The target is a head decoration protein from Negativicutes.

Target sequence: MIRQTINGVQYDILLGGPETPVLTQNVMIASGENLKRGALMKKDTDKYSQVGTGDEAVAVLADDVDATSKDTMATVYIQGRFHREGLSVKSGDTVAAHEDELRKLGMYVTSIKK

Starting antibody Fv, with VH and VL each numbered sequentially: VH: QVQLVQSGAEVKKPGSSVKVSCKASGGSFSWSVVSWVRQAPGQGLEWMGRIIPIIDIANYAQKFQGRVTITADKSTSTAYMELSSLRSEDTAVYYCARRDDENPSAYPYRALHVWGQGTAVTVSS VL: DIQMTQSPSSLSASVGDRVTITCRASQSIDNILSWYQQKPGKAPKLLIYAADALDSGVPSRFSGSGSGTDFTLTITSLQPEDFATYYCQQGYSLPYTFGQGTKVEIK

Backbone model:
Amino acid sequence: MIRQTINGVQYDILLGGPETPVLTQNVMIASGENLKRGALMKKDTDKYSQVGTGDEAVAVLADDVDATSKDTMATVYIQGRFHREGLSVKSGDTVAAHEDELRKLGMYVTSIKK
Amino acid sequence: QVQLVQSGAEVKKPGSSVKVSCKASGGSFSWSVVSWVRQAPGQGLEWMGRIIPIIDIANYAQKFQGRVTITADKSTSTAYMELSSLRSEDTAVYYCARRDDENPSAYPYRALHVWGQGTAVTVSS
Amino acid sequence: DIQMTQSPSSLSASVGDRVTITCRASQSIDNILSWYQQKPGKAPKLLIYAADALDSGVPSRFSGSGSGTDFTLTITSLQPEDFATYYCQQGYSLPYTFGQGTKVEIK
Repeated sequence: MIRQTINGVQYDILLGGPETPVLTQNVMIASGENLKRGALMKKDTDKYSQVGTGDEAVAVLADDVDATSKDTMATVYIQGRFHREGLSVKSGDTVAAHEDELRKLGMYVTSIKK
Repeated sequence: QVQLVQSGAEVKKPGSSVKVSCKASGGSFSWSVVSWVRQAPGQGLEWMGRIIPIIDIANYAQKFQGRVTITADKSTSTAYMELSSLRSEDTAVYYCARRDDENPSAYPYRALHVWGQGTAVTVSS
Repeated sequence: DIQMTQSPSSLSASVGDRVTITCRASQSIDNILSWYQQKPGKAPKLLIYAADALDSGVPSRFSGSGSGTDFTLTITSLQPEDFATYYCQQGYSLPYTFGQGTKVEIK
């Protein structure tokens, strides 16, 4: 992960600060997914994939993962503070639609402030 | 209103295991966070661990790591705590506890609003 | 692990007294501290979360203050039903931990 001021790009601004310690878990990403750090994740039975409209988000992807060809292990955050600008959902969906369910699990969404 | 009802008292021999149940009614069990807290006779409260049922992930205090297993059954809205290799020092009342569904603004503070009635476990030879 | 240390371990007081109980965390926990009341044979009852927010239905004679490492629970006019043991609990980081308790006894 690269930070910017930090790093480059918007996805490297995902972590919103140390006030809520992150907690990670290794999980199985369903085959067919190819995702970037900051994707909001749902769980279906025992596998994770990116949320779309109407899905319930339960985690934030910690690192890029290419599960195009097969189920692939990856790290997710299950607790922490995250900048809204570093989170992503499928086309047609919004991060705002998932903020309440993330908060229920200890994942808090903030905006980048100066 | 959420209620938590625990299984009944148990008497166990050293070296055995105990499994305590905690059935929830009201609220959303799957989206809850269920903690287990014990209290030995005349002693204070001791947090053992918690589970998040929707993702089926448990975290434990280091003291209990390797001896405690916390699980949840979403279909019956029941959490379980199993403590193995029991010793006389494990004699205690075991509580399940969770947050209040009606006050989401309190969630970041991890307060335990709703408690089960407690399950007395006695370990004696 | 964050150690929570309460003071005093016990105290004797009369109805109408002002009672102050302190809780010290071994590192900063911001304001992520809760207070519980427990009577013999009963489960604990949440009084205060976020260091100073009264839970619903808790009498206004209870108050909390502090942030960082030093926290205080105050009962401004002790009532007969307030004789109990009080616990602080940090929710800042796993494992969540309780203070050892403060027993408030009738004088």

All structures and binding effects here are computed predictions, not measurements.

## Candidate 1: VH 31 and 108

The first candidate has aspartate in place of VH Trp31 and valine in place of VH Pro108, and it is predicted to be a far looser binder than the starting design. Trp31 lies against target Glu56, Val58, Glu101, Lys104 and Leu105, while Pro108 rests on target Tyr108. The mutant has no reliable placement on the target, and either mutation could be responsible.

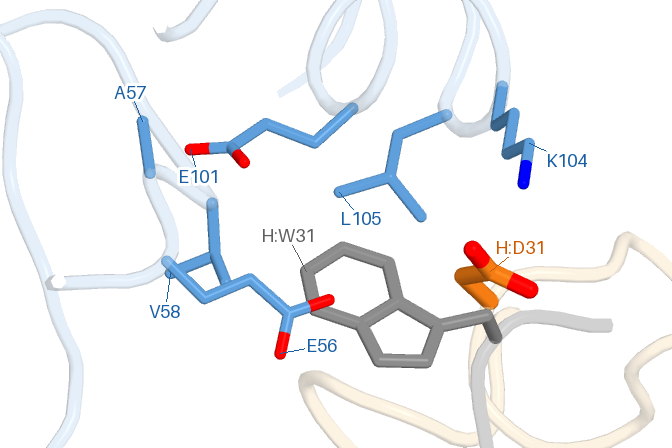
Aspartate in place of VH Trp31, with the old side chain gray, the new one orange and target residues, including Glu56, Val58 and Lys104, blue. In every panel, a dashed line is a polar contact in that particular model; only those that persist from model to model count as bonds in the text.

## Candidate 2: VH 107

The binder is modified with valine in place of VH Tyr107, and its predicted affinity falls sharply. The tyrosine leans on target Lys104. A short, beta-branched valine may lose that packing while offering no polar interaction in return, though its bound structure is too uncertain to confirm this.

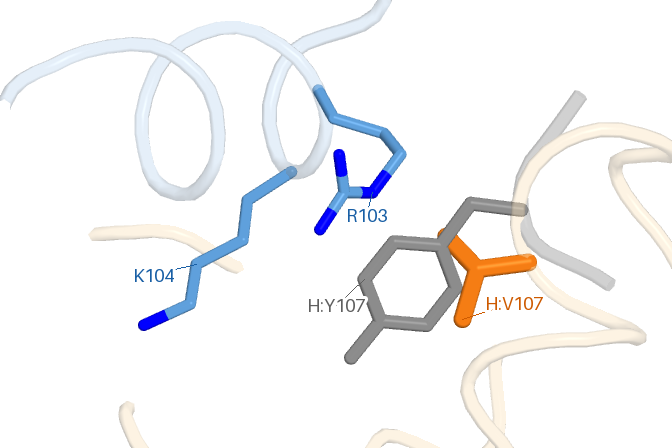
Valine in place of VH Tyr107, overlaid on the earlier pose beside target Arg103 and Lys104.

## Candidate 3: VH 99 and VL 96

Introducing glycine in place of VH Arg99 and arginine in place of VL Tyr96 greatly decreases predicted affinity. Arg99 lies along target Lys104 and hydrogen-bonds to its backbone, whereas Tyr96 only grazes target Gln79. Glycine has no side chain to do Arg99's job, which is a plausible cost, but no dependable complex emerges and the two effects cannot be separated.

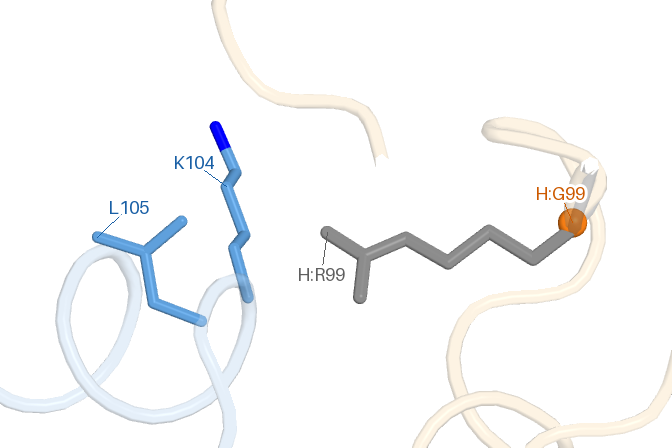
Glycine in place of VH Arg99, overlaid on the earlier pose beside target Lys104 and Leu105.

## Candidate 4: VH 31

Here it is arginine in place of VH Trp31 that is evaluated, and the result is a much looser predicted binder than the running best. The new contacts are uncertain. Arginine gives up the broad ring that covers target Val58 and Leu105, and it may also bring an unwelcome positive charge near target Lys104.

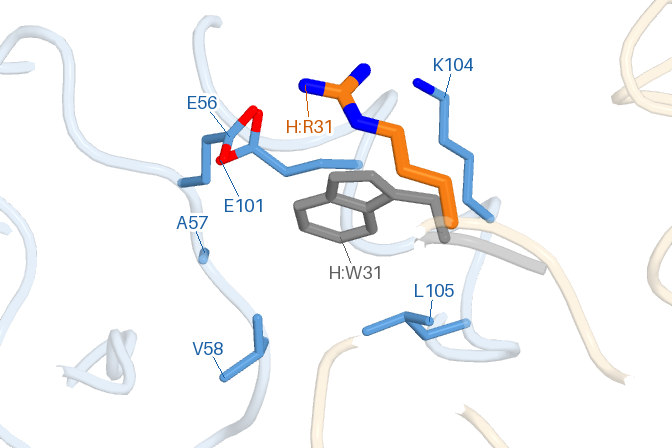
Arginine in place of VH Trp31, overlaid on the earlier pose among target Glu56, Val58, Lys104 and Leu105.

## Candidate 5: VL 94 and 96

With phenylalanine in place of VL Leu94 and asparagine in place of VL Tyr96, computed affinity falls. Leu94 sits against target Leu23, and Tyr96 brushes target Gln79. The bulkier phenylalanine might fit poorly, or the tyrosine ring might be missed; without a trustworthy bound structure, both remain guesses.

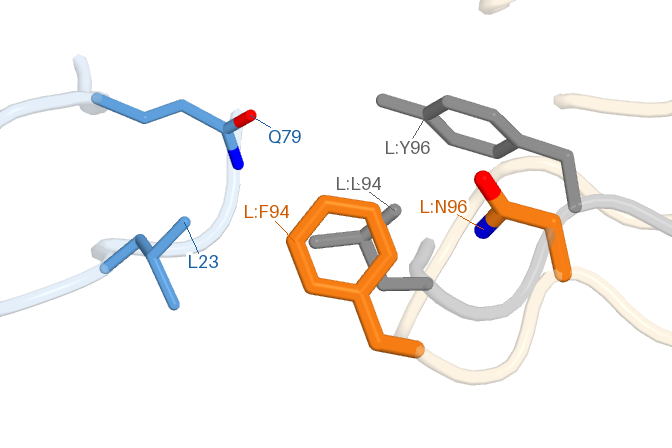
Phenylalanine in place of VL Leu94 and asparagine in place of VL Tyr96, with target Leu23 and Gln79.

## Candidate 6: VH 50 and 107

Putting tryptophan in place of VH Arg50 and lysine in place of VH Tyr107 lowers predicted affinity a great deal. Arg50 only skims target Leu23 and Gln79, while Tyr107 meets target Lys104. The mutant cannot be placed with confidence. Lysine could be repelled by target Arg103 and Lys104, although the large tryptophan could also be the problem.

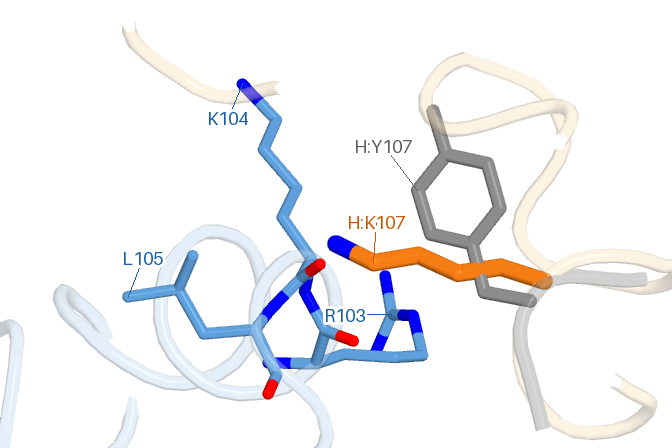
Lysine in place of VH Tyr107, overlaid on the earlier pose near target Arg103, Lys104 and Leu105.

## Candidate 7: VH 107

This time the mutation is aspartate in place of VH Tyr107, and the result is a tighter predicted binder than the running best. Where tyrosine leans on target Lys104, aspartate settles against target Arg103, forms a salt bridge with it and makes a backbone hydrogen bond to target Tyr108. VH Ile55 also gains packing against target Lys43.

These gains appear to outweigh two costs: VH Arg99 loses its hydrogen bond to the target Lys104 backbone and now sits near the like charge of target Arg103. Asp107 is carried forward.

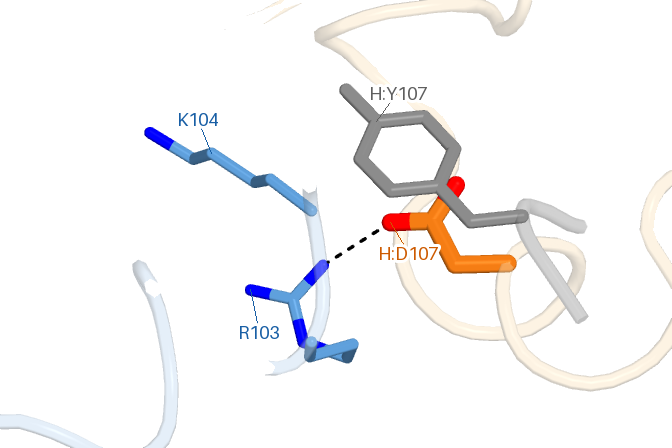
Aspartate in place of VH Tyr107, with target Arg103 and Lys104.

## Candidate 8: VH 31 and 108

The binder takes tyrosine in place of both VH Trp31 and VH Pro108, and its predicted affinity drops steeply. In the running best, Trp31 covers target Glu56, Val58, Glu101 and Leu105, and Pro108 meets target Tyr108. No clear binding mode emerges for the mutant, so the contacts cannot say which tyrosine is poorly tolerated.

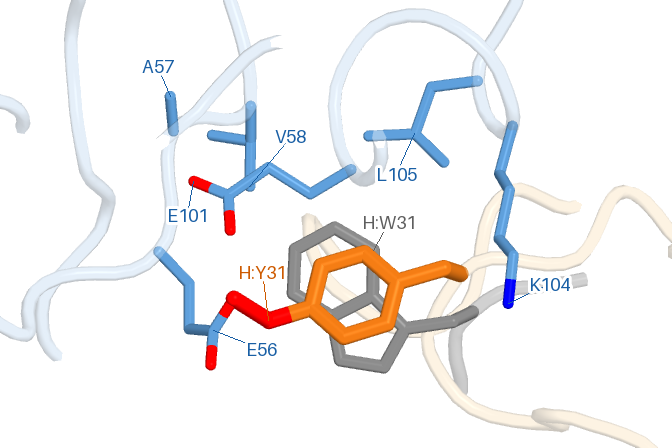
Tyrosine in place of VH Trp31, with target Glu56, Val58, Glu101 and Leu105.

## Candidate 9: VH 107

Introducing tryptophan in place of VH Asp107 leaves predicted affinity about unchanged. The salt bridge to target Arg103 gives way to packing against target Lys104. VH Arg99 regains its hydrogen bond to that lysine's backbone and escapes the nearby charge of Arg103. Meanwhile, VH Ile54 loses contact with target Val58, and VL Tyr92 loses a hydrogen bond to the target Pro18 backbone. The trades seem to cancel, and Asp107 stays.

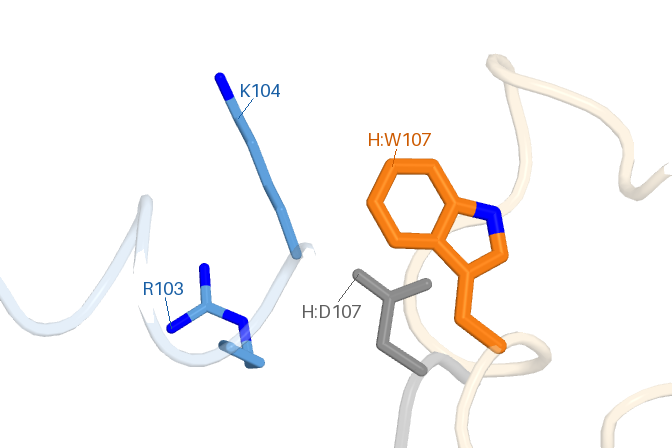
Tryptophan in place of VH Asp107, with target Arg103 and Lys104.

## Candidate 10: VH 31 and 55

Asparagine in place of VH Trp31 and tyrosine in place of VH Ile55 are evaluated together, giving a far looser predicted binder. Ile55 nestles against target Lys43, Val58 and Ile78, with a backbone hydrogen bond to Lys43. Tyrosine may crowd this spot while asparagine gives up tryptophan's broad packing, but the mutant's position on the target is unresolved.

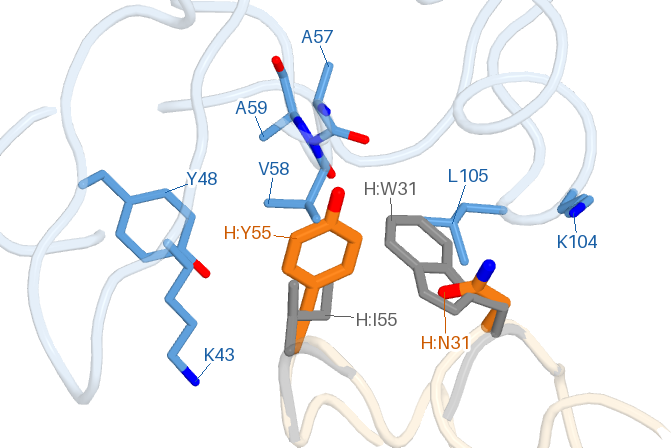
Tyrosine in place of VH Ile55 and asparagine in place of VH Trp31, overlaid on the earlier pose near target Lys43, Val58 and Leu105.

## Candidate 11: VH 55 and 107

The binder is modified with leucine in place of VH Ile55 and methionine in place of VH Asp107, and its expected affinity falls a long way. Methionine cannot keep the salt bridge to target Arg103, and leucine presents a different shape to target Val58 and Ile78. Either could matter, and there is no reliable complex to inspect.

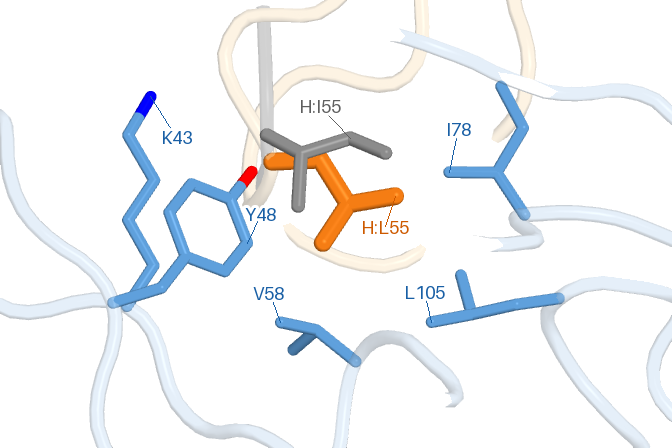
Leucine in place of VH Ile55, with target Lys43, Tyr48, Val58 and Ile78.

## Candidate 12: VH 31 and VL 30

Introducing aspartate in place of VH Trp31 and histidine in place of VL Asp30 increases predicted affinity. Asp31 exchanges tryptophan's packing for a salt bridge with target Lys104, despite lying near the like charge of target Glu56. His30 rests against target Glu19, which Asp30 hardly reaches, and the swap may also relieve repulsion between two acids. VH Ile54 gains packing against target Glu56.

Both mutations are carried forward, and neither can be credited alone. Asp31 also appears in candidate 1, so its value seems to depend on the surrounding sequence.

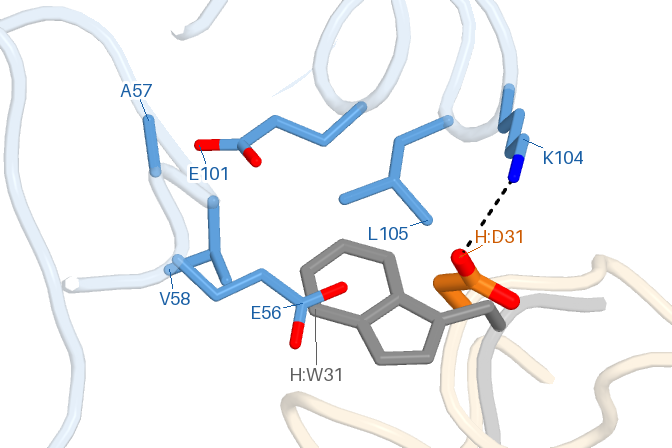
Aspartate in place of VH Trp31, with target Glu56, Val58, Lys104 and Leu105.

## Candidate 13: VH 52 and VL 96

This candidate has glycine in place of VH Ile52 and histidine in place of VL Tyr96, and it is predicted to bind much more loosely than the running best. Ile52 only grazes target Ile78 and Leu105, as Tyr96 does target Gln79, and the mutant has no well-defined placement. Such light contacts do not explain the loss; perhaps these residues support the shape of the binding loops.

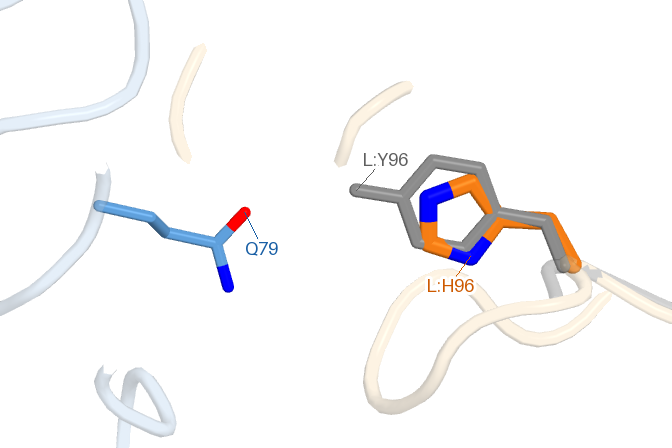
Histidine in place of VL Tyr96, overlaid on the earlier pose beside target Gln79.

## Candidate 14: VH 52 and 55

With methionine in place of VH Ile52 and glutamine in place of VH Ile55, modelled affinity falls sharply. The antibody sits differently on the target, with Met52 just brushing target Lys104 and Leu105. Gln55 hydrogen-bonds to the target Lys104 backbone, and isoleucine's contacts with target Lys43, Val58 and Ile78 are gone. A polar amide is plausibly a poor substitute on that largely hydrophobic patch, though methionine may contribute.

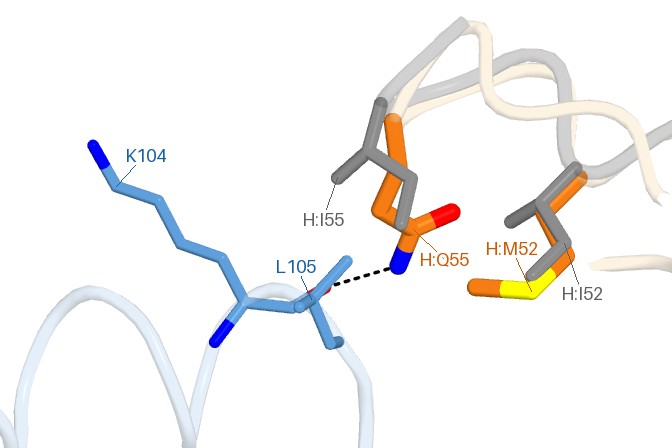
Glutamine in place of VH Ile55 and methionine in place of VH Ile52 near target Lys104 and Leu105, with the old binder overlaid on the new pose.

## Candidate 15: VH 107

Restoring tyrosine in place of VH Asp107 greatly decreases predicted affinity. The mutant's contacts cannot be assigned reliably, but tyrosine has no charge to pair with target Arg103. The direction agrees with candidate 7. Still, neutral tryptophan is tolerated in candidate 9, so the lost salt bridge is probably only part of the explanation.

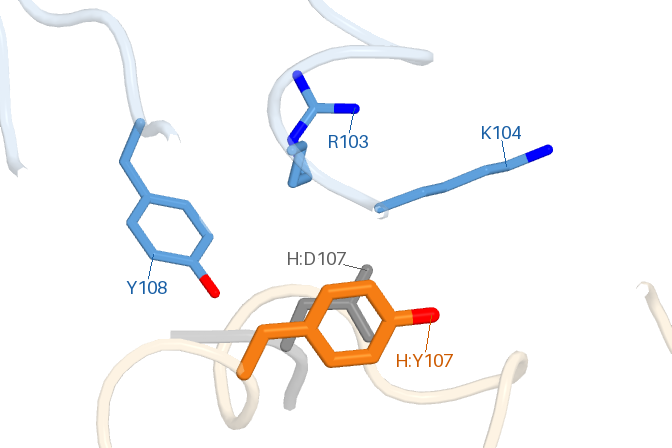
Tyrosine in place of VH Asp107, with target Arg103, Lys104 and Tyr108.

## Candidate 16: VH 55 and VL 94

Leucine in place of VH Ile55 is evaluated with alanine in place of VL Leu94, and the result is a far looser predicted binder. Leu55 keeps the backbone hydrogen bond to target Lys43 and the contacts with target Val58 and Ile78, but packs against target Tyr48 instead of Lys43. Ala94 loses hold of target Leu23.

New hydrogen bonds from VH Arg110 and VL Tyr96 to target Gln79 evidently do not compensate. The lost hydrophobic contact is a reasonable suspect, but so is Leu55, which candidate 11 shares.

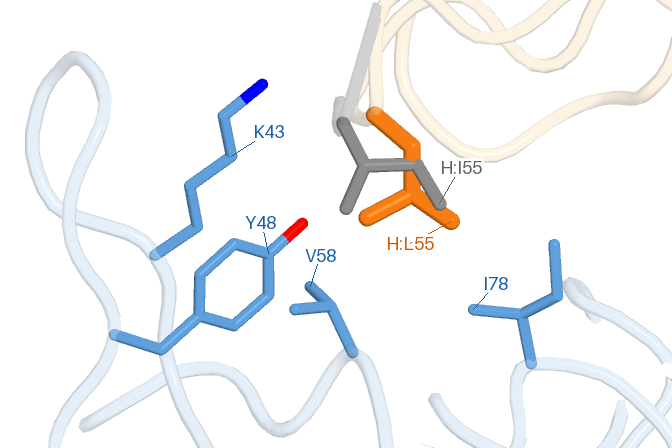
Leucine in place of VH Ile55, with target Lys43, Tyr48, Val58 and Ile78.

## Candidate 17: VH 107 and 108

The binder is modified with tyrosine in place of VH Asp107 and glutamate in place of VH Pro108, and its predicted affinity rises. Glu108 keeps proline's packing against target Tyr108 and adds a salt bridge to target Arg81. Tyr107 gives up aspartate's salt bridge and backbone hydrogen bond but lies across target Arg103 and Lys104.

Nearby, VH Asp31 gains packing against target Lys104, and VH Arg99 recovers its hydrogen bond to that residue's backbone. Arg99 is also clear of target Arg103, though VH Pro104 loses its contact there. Since Tyr107 alone fares badly in candidate 15, Glu108 appears to make the difference. Both are kept.

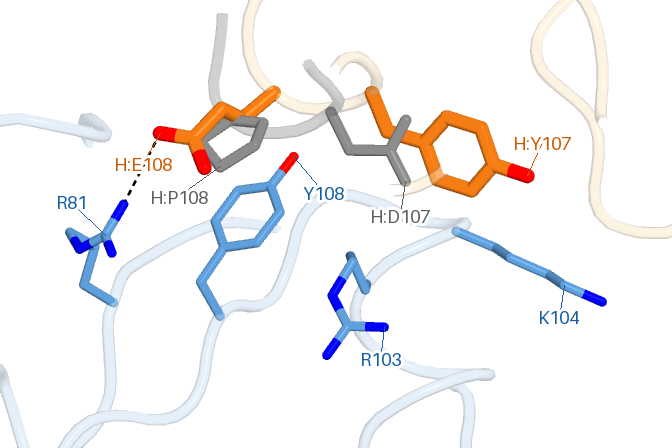
Tyrosine in place of VH Asp107 and glutamate in place of VH Pro108, with target Arg81, Arg103, Lys104 and Tyr108.

## The overall best

Candidate 17 is the best design, with a confidently modelled interface and far better predicted binding than the start. It carries VH Asp31, VH Glu108 and VL His30, while VH 107 is back to its original tyrosine.

Final sequence: VH: QVQLVQSGAEVKKPGSSVKVSCKASGGSFSDSVVSWVRQAPGQGLEWMGRIIPIIDIANYAQKFQGRVTITADKSTSTAYMELSSLRSEDTAVYYCARRDDENPSAYEYRALHVWGQGTAVTVSS VL: DIQMTQSPSSLSASVGDRVTITCRASQSIHNILSWYQQKPGKAPKLLIYAADALDSGVPSRFSGSGSGTDFTLTITSLQPEDFATYYCQQGYSLPYTFGQGTKVEIK

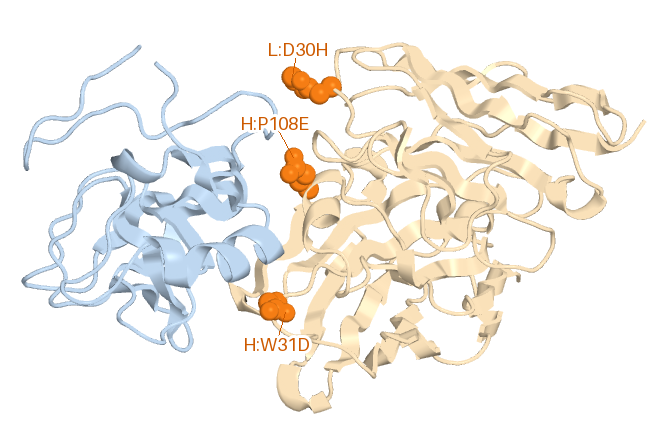
The whole final complex, with the target pale blue, the binder pale orange and side chains that differ from the start as orange spheres.

## What this target wants

The predictions favor acidic side chains that reach the target's basic residues: VH Asp31 for target Lys104, and either VH Asp107 for target Arg103 or VH Glu108 for target Arg81. Choose VH 107 and 108 together. Beside Pro108, aspartate and tryptophan do about equally well, but the best pairing tried is Tyr107 with Glu108. VL His30 against target Glu19 is also favored, though it is only introduced together with Asp31.

The favored designs also keep their hydrophobic packing. VH Ile54, Ile55 and Ile57 together cover target Val58, Ile78 and Leu105, while VL Tyr92 and Leu94 meet target Pro21 and Leu23. In the best design, VH Arg99 adds a hydrogen bond to the target Lys104 backbone.

Single mutations argue against arginine at VH 31, valine at VH 107, and returning to Tyr107 while Pro108 remains. Every candidate that alters VH Arg50, Ile52, Ile55 or Arg99, or VL Leu94 or Tyr96, also loses predicted affinity. That evidence comes from paired mutations, but on balance the predictions favor leaving those residues alone.